Researcher: The target is an HMA domain-containing protein from Marinomonas, possibly just one domain of it. The site is mostly helical, and the binder is a nanobody, with both chains numbered sequentially.

Target: MNLAFCHTVRLKFKQISSVDESLVMACLGQLEYVDRIHFESKKSIISFRYDASQLELDIVIDVLDALGIRLYRDSYWWRCKLAFVYYLERNIRSNARHVPHCCGKPPNGLRR

Starting nanobody: EVQLVESGGGLVQAGGSLRLSCVASGIILGNGLQAWYRQPPGNERDWVATIFATMTRAADSVKGRFTVSRDNAKNTLYLQMNSLEPEDTATYYCWDERARIWGQGTLVTVSS

Modelled complex:
Amino acid sequence: MNLAFCHTVRLKFKQISSVDESLVMACLGQLEYVDRIHFESKKSIISFRYDASQLELDIVIDVLDALGIRLYRDSYWWRCKLAFVYYLERNIRSNARHVPHCCGKPPNGLRR
Amino acid sequence: EVQLVESGGGLVQAGGSLRLSCVASGIILGNGLQAWYRQPPGNERDWVATIFATMTRAADSVKGRFTVSRDNAKNTLYLQMNSLEPEDTATYYCWDERARIWGQGTLVTVSS
Repeated sequence: MNLAFCHTVRLKFKQISSVDESLVMACLGQLEYVDRIHFESKKSIISFRYDASQLELDIVIDVLDALGIRLYRDSYWWRCKLAFVYYLERNIRSNARHVPHCCGKPPNGLRR
Repeated sequence: EVQLVESGGGLVQAGGSLRLSCVASGIILGNGLQAWYRQPPGNERDWVATIFATMTRAADSVKGRFTVSRDNAKNTLYLQMNSLEPEDTATYYCWDERARIWGQGTLVTVSS
């Protein structure tokens, strides 16, 4: 896990207070590039750190959705926060691809 | 080729029972995370039940009536549906976390 490309997210979910935390920790724990998972059950918030160069947020969201934990989108504030998290992820991934300048392209004269 | 094929759907009267199957090919279900979802006519896809290793979780709307299980010898995921209600009418899909794929779905219609 490359800390230079990690970011910590704090997202609100629906109906988290009835969730078996041990099951969620086991499922998220099988994901590489995710750590520092924390539950704020009274606020229905899950926090975690992930390496945005190696993992997409959507993968974490899909695992939680398969456990019946749906992302909270009912308020404008939380939708804006989610959009900002995706914006940061996209920027981190873009920065990861700029080292070195040949990343993402074959060198000149290499086979196609 | 990785495929999930659902079967076992059909027409059943309220109070009846049905057992859905999801046969996997090209991937081993193992102790991984698999889930059942359903899409009622004209509505969005909803989570139904999930199995991970030997642990299971079901949506509150189906808890006590639906049971998810897996037979690794047959590489098959099952959904046992009891005490069916008209509100359970939907197309049922299985999902595998590692492959991140859906089956084609099997229609369940519960008549009153």

How do they meet?

Modeller: Nothing here is measured; structures and outcomes alike are computed predictions. In the nanobody's framework, Tyr37 and Trp47 hydrogen-bond to the backbone of target Ala66, as does Thr50 in CDR2. Binder Leu33, Phe52 and Met55 cover the target's helical stretch from Leu23 to Gln30, with binder Arg57 alongside. In CDR3, Trp95, Glu97 and Arg100 lie along the target from Ile59 to Ala66.

Researcher: What happens with the binder replacements T50Y, R57I, W95L and R100Y?

Modeller: The variant scores far below the starting design, which remains the current lead. It removes Arg100's salt bridge to target Asp62 and Trp95's ring against target Asp62 and Ala66. No reliable pose emerges, and no single replacement can be blamed.

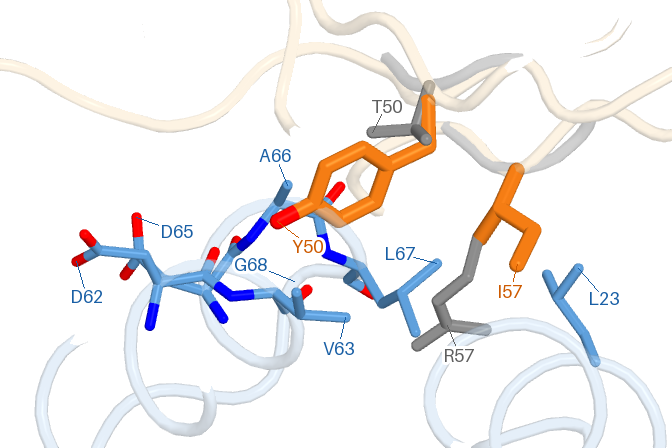
R57I and T50Y, laid onto the earlier pose near target Leu23, Ala66 and Leu67, with old side chains gray, new ones orange and target residues blue. Only one of the repeated predictions is pictured each time, with dashes for its possible hydrogen bonds; the text goes by what most predictions agree on, which may be fewer bonds.

Researcher: And E97Y with R100K?

Modeller: The modelled interface deteriorates sharply. In the current lead, Glu97 rests on target Val63 and Arg100 on target Ile59. Lysine keeps the positive charge, but the variant cannot be placed with confidence, so its contacts are unknown.

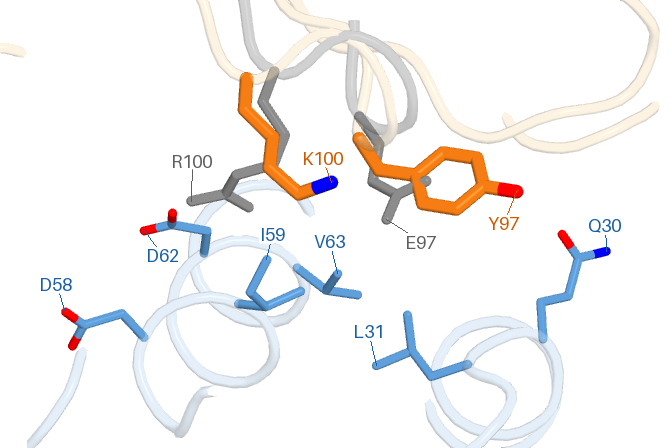
R100K and E97Y beside target Ile59, Asp62 and Val63.

Researcher: How about L33I, F52I, W95F and E97Y?

Modeller: Together they score far below the current lead. Leu33 normally touches target Cys27, while Phe52 spans target Leu23, Ala26, Cys27 and Gln30. Shrinking two aromatic side chains may cost surface coverage, though the pose is too uncertain to tell.

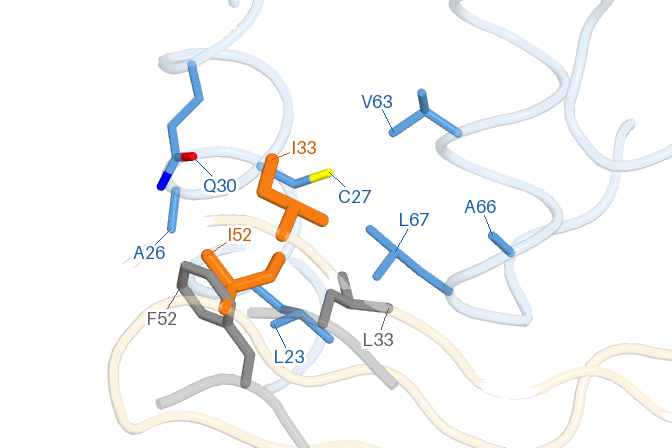
F52I and L33I near target Leu23, Ala26, Cys27 and Gln30.

Researcher: What do L33I, T50I, F52L and R100K do?

Modeller: They also score far below, with no dependable pose. Though the set looks mild, isoleucine lacks the hydroxyl that Thr50 can offer target Ala66, and leucine lacks Phe52's flat ring. Their separate effects are unresolved.

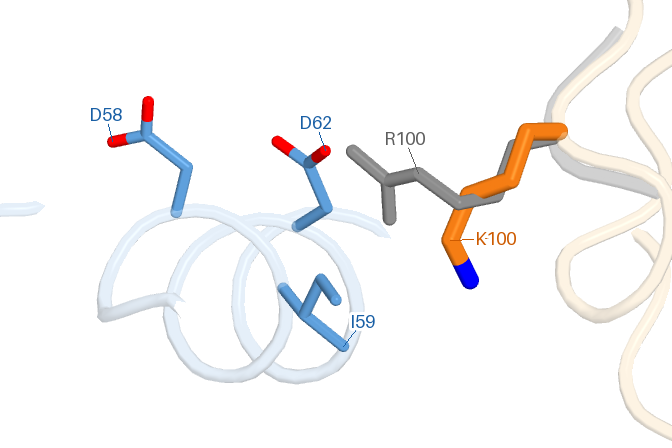
R100K, laid onto the earlier pose near target Asp58, Ile59 and Asp62.

Researcher: What about T50V with R100I?

Modeller: Again the modelled interface deteriorates badly, leaving the placement uncertain. Both new side chains are nonpolar, so neither can supply the old hydrogen bond to target Ala66 or the salt bridge to target Asp62.

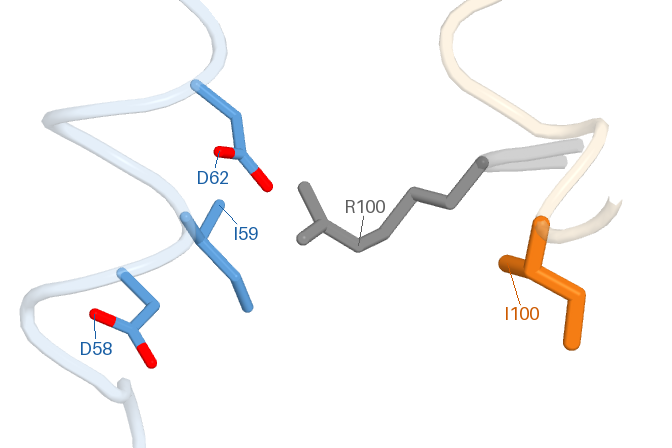
R100I, superimposed on the earlier pose beside target Asp58, Ile59 and Asp62.

Researcher: And R100K alone?

Modeller: It scores far below the current lead and yields no trustworthy pose. Positive charge alone is therefore insufficient. Arginine's broad guanidinium group probably pairs with target Asp62 and lies against Ile59 in a way lysine cannot. This replacement could by itself account for the earlier results that include it.

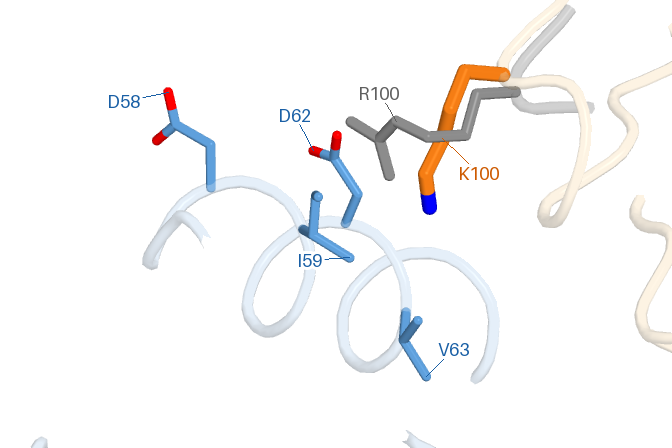
R100K near target Asp58, Ile59, Asp62 and Val63.

Researcher: What does R57I do alone?

Modeller: The modelled interface improves, and this variant becomes the current lead. Arg57 touches target Val19 and Leu23 and hydrogen-bonds to the backbone of Leu67. Isoleucine instead nestles against both leucines, which may prefer a smaller, uncharged neighbour. Its benefit is hidden in the earlier combination with T50Y, W95L and R100Y.

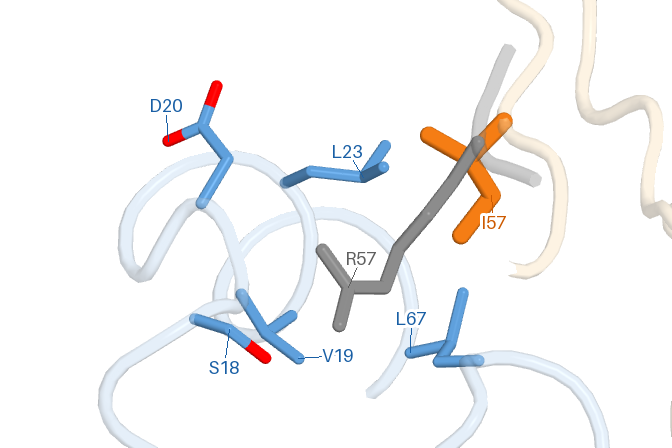
R57I among target Val19, Leu23 and Leu67.

Researcher: From there, what about T50V, I57V, W95R and R100G?

Modeller: That scores far below the current lead, and the nanobody sits differently. Val50 leaves target Ala66 for Leu23 and Cys27, while Val57 moves to target Gln30. Arg95 only grazes target Ser18, and Gly100 has no lasting contact. Losing two large CDR3 anchors plausibly permits the shift.

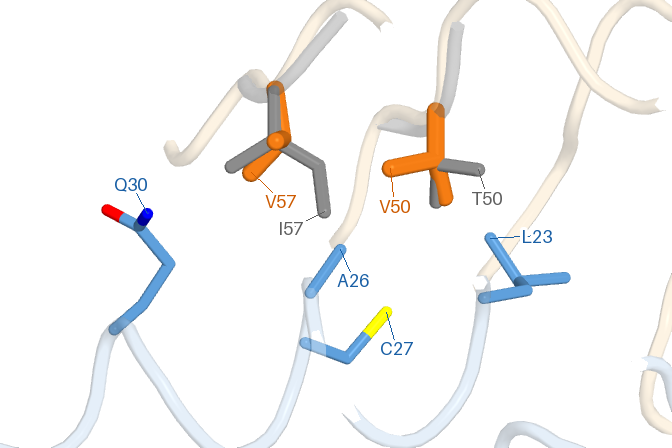
I57V and T50V near target Leu23, Cys27 and Gln30, with the old binder laid onto the new pose.

Researcher: How does M55L with R100W fare?

Modeller: The modelled interface deteriorates severely, with no settled pose. Leucine reshapes the side chain that meets target Leu23, and tryptophan, despite its bulk, cannot form Arg100's salt bridge. I suspect the latter, but M55L is not isolated.

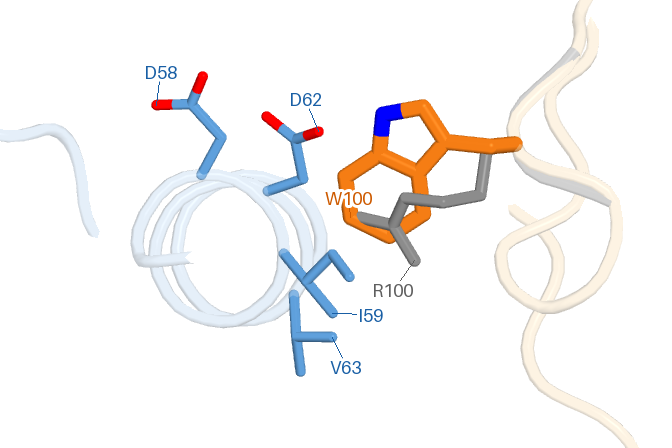
R100W, laid onto the earlier pose near target Ile59, Asp62 and Val63.

Researcher: And F52H?

Modeller: This one scores far below the current lead, where Phe52 covers target Ala26, Cys27 and Gln30. Histidine's smaller, more polar ring probably suits that surface poorly, although there is no reliable pose to inspect.

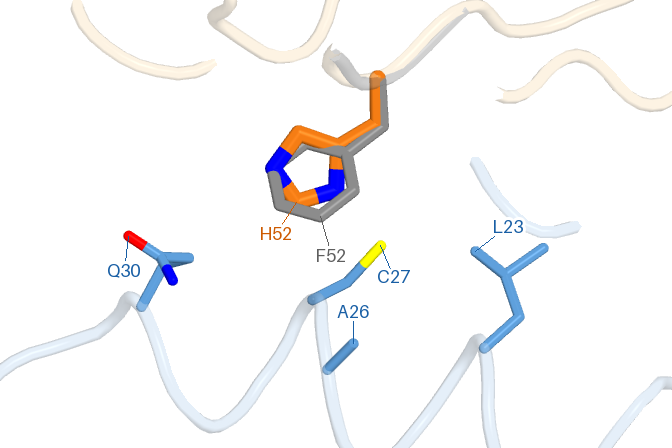
F52H, superimposed on the earlier pose beside target Ala26, Cys27 and Gln30.

Researcher: What comes of A53G with E97F?

Modeller: A large deterioration of the modelled interface. Phe97 reaches target Leu31 and Ile59 as well as Val63, which Glu97 already touches, and binder position 53 makes no steady contact either way. The contacts don't explain the drop.

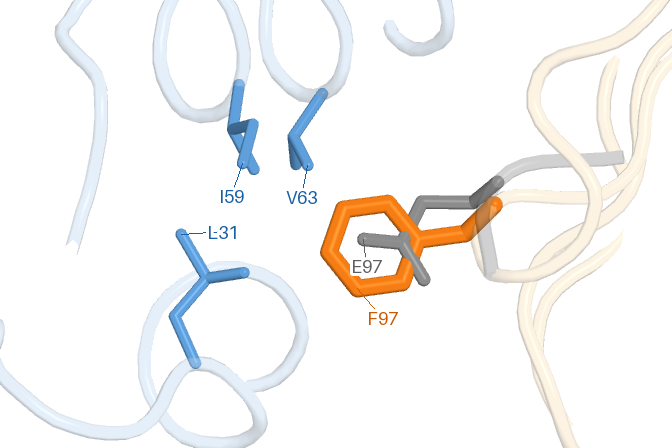
E97F beside target Leu31, Ile59 and Val63.

Researcher: What about F52T?

Modeller: It scores below the current lead. Threonine only brushes target Cys27, giving up the ring's contacts with Ala26 and Gln30. Binder Leu33 also loses target Cys27, suggesting that Phe52 helps seat its neighbour.

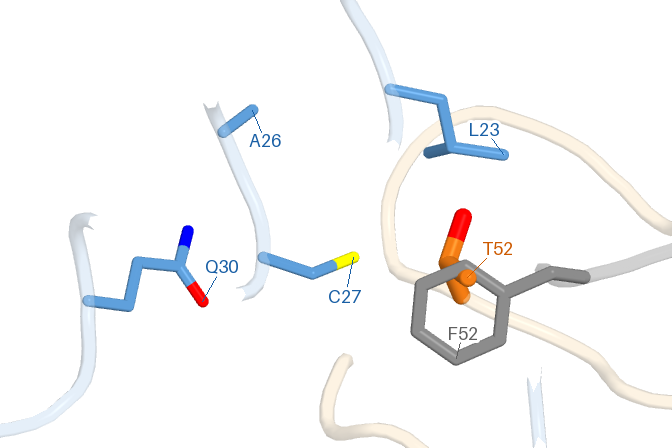
F52T near target Leu23, Ala26, Cys27 and Gln30.

Researcher: And I57N with A99G?

Modeller: The pair scores above the current lead, so both carry forward. Asn57 merely skims target Asp20 and Leu23, giving up isoleucine's packing, and binder position 99 has no steady contact before or after. The gains lie elsewhere: Leu33 reaches target Val63, Ala35 meets target Ala66, and Tyr37 hydrogen-bonds to the backbone of target Asp65. Either replacement might let the nanobody settle more snugly.

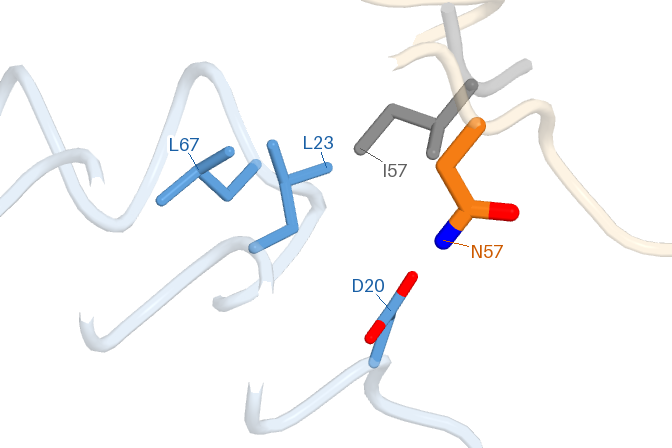
I57N beside target Asp20, Leu23 and Leu67.

Researcher: How do A53E and E97M compare?

Modeller: They score about level with the current lead and are not kept. Glu53 gains a faint touch on target Gln30. Met97 rests on target Val63, whereas Glu97 now only grazes target Gln30, Leu31 and Val63. The firmer contact brings no evident benefit.

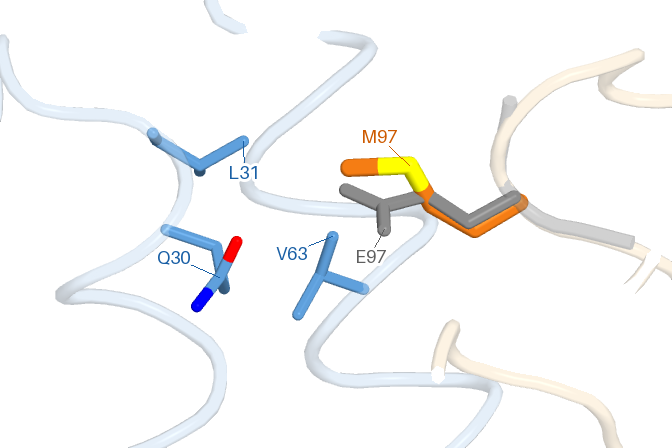
E97M near target Gln30, Leu31 and Val63.

Researcher: What about N57L with W95I?

Modeller: The modelled interface deteriorates greatly, and no convincing pose remains. Asn57 has little contact to lose, and that position accepts isoleucine, so removing Trp95's broad ring from target Asp62 and Ala66 seems the likelier cause. The pair cannot establish that.

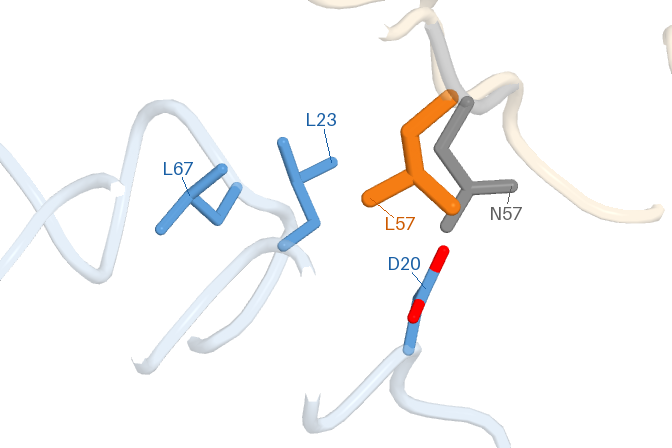
N57L, laid onto the earlier pose near target Asp20, Leu23 and Leu67.

Researcher: And F52V?

Modeller: It scores far below the current lead. Of Phe52's target partners, Leu23, Ala26, Cys27 and Gln30, valine keeps only Cys27. Thr50 gains packing against target Ala66, but Ala35 loses it, and Leu33 loses target Val63. Hydrophobicity without reach appears insufficient here.

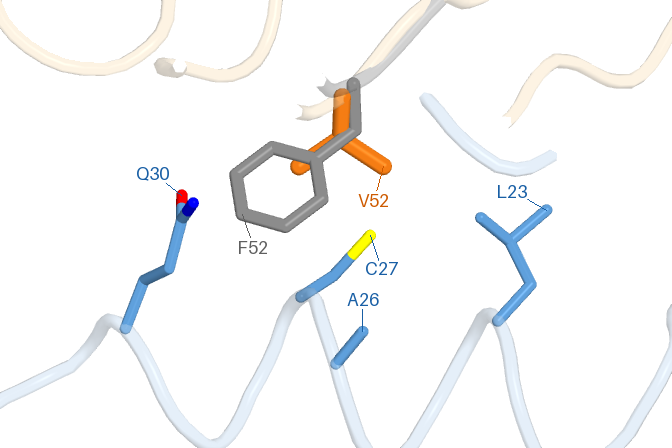
F52V beside target Leu23, Ala26, Cys27 and Gln30.

Researcher: What happens with Q34N, A53E, A58Y and E97Q?

Modeller: The modelled interface improves, and all four enter the current lead. Where Glu97 makes only glancing contacts, Gln97 hydrogen-bonds to target Gln30 and lies against Val63. A neutral amide may suit this partly nonpolar spot. The other three make no steady contact, but could act indirectly, so the credit cannot be assigned.

Elsewhere, Asn57 now rests on target Leu23 and hydrogen-bonds to the backbone of Leu67, and Arg100's salt bridge is now with target Glu56. The costs are Ala35's packing on target Ala66, Phe52's on target Leu23, and Tyr37's bond to the backbone of target Asp65.

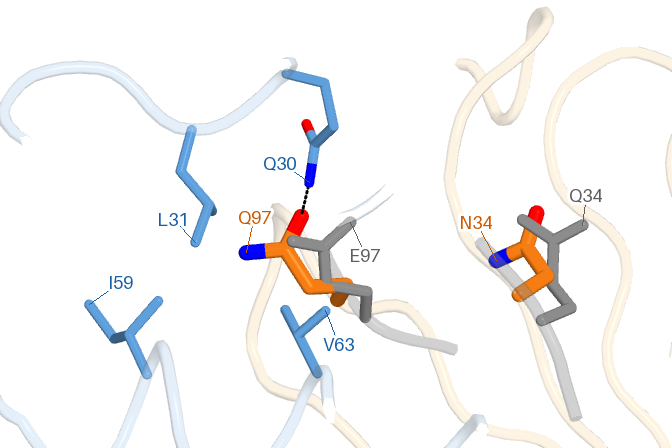
E97Q and Q34N, shown with target Gln30, Leu31, Ile59 and Val63.

Researcher: And A35W, T50L, M55Y and R100G?

Modeller: That variant scores far below the current lead and adopts another pose. Trp35 covers target Asp62, Val63 and Ala66, where alanine hardly touches. Tyr55 keeps methionine's contact with target Leu23, adding Leu67 and a bond to the Ala66 backbone. However, Leu50 trades threonine's hydrogen bond for packing, and Gly100 abandons target Glu56 and Ile59. Those losses may outweigh the added contacts.

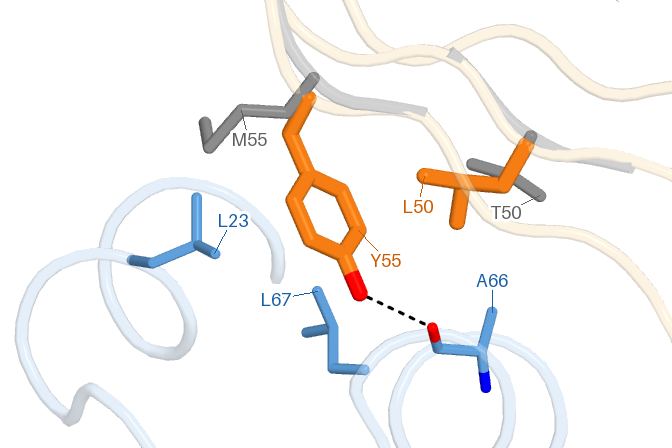
M55Y and T50L near target Leu23, Ala66 and Leu67, with the old binder laid onto the new pose.

Researcher: Which design comes out best overall?

Modeller: The one carrying Q34N, A53E, R57N, A58Y, E97Q and A99G relative to the start. It scores far above the starting nanobody, and its interface is predicted with confidence.

Its sequence: EVQLVESGGGLVQAGGSLRLSCVASGIILGNGLNAWYRQPPGNERDWVATIFETMTNYADSVKGRFTVSRDNAKNTLYLQMNSLEPEDTATYYCWDQRGRIWGQGTLVTVSS

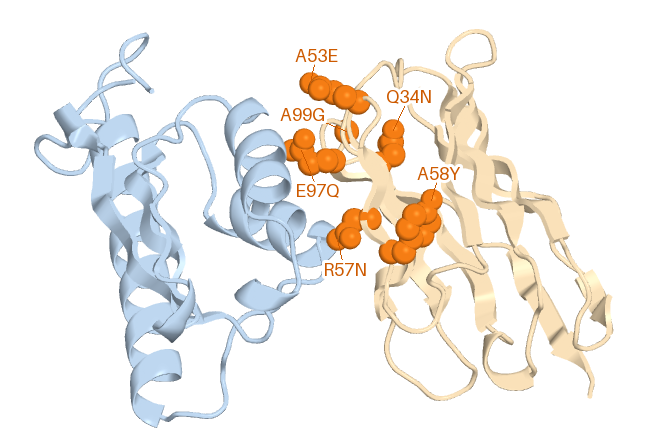
The whole final complex, with the target pale blue, the binder pale orange and side chains that differ from the start as orange spheres.

Researcher: So what does this target want from a binder?

Modeller: The predictions most clearly favor arginine at binder position 100, against target Ile59 and an acidic partner, and phenylalanine at 52, across target Ala26, Cys27 and Gln30. Single replacements support both. They also favor keeping Thr50's hydrogen bond to target Ala66 and Trp95's ring over target Asp62 and Ala66, though that evidence comes only from combinations.

Binder Tyr37 and Trp47, never varied, also hold the target's Ala66 backbone, while binder Leu33 and Met55 supply nonpolar packing. At binder position 57, isoleucine is favored over arginine, and asparagine over isoleucine when it comes with Gly99. At 97, the favored combination has glutamine bonding to target Gln30.

The predictions argue against replacing Arg100, even with lysine, against smaller side chains at 52, and against assuming that extra bulk and more contacts make a better interface.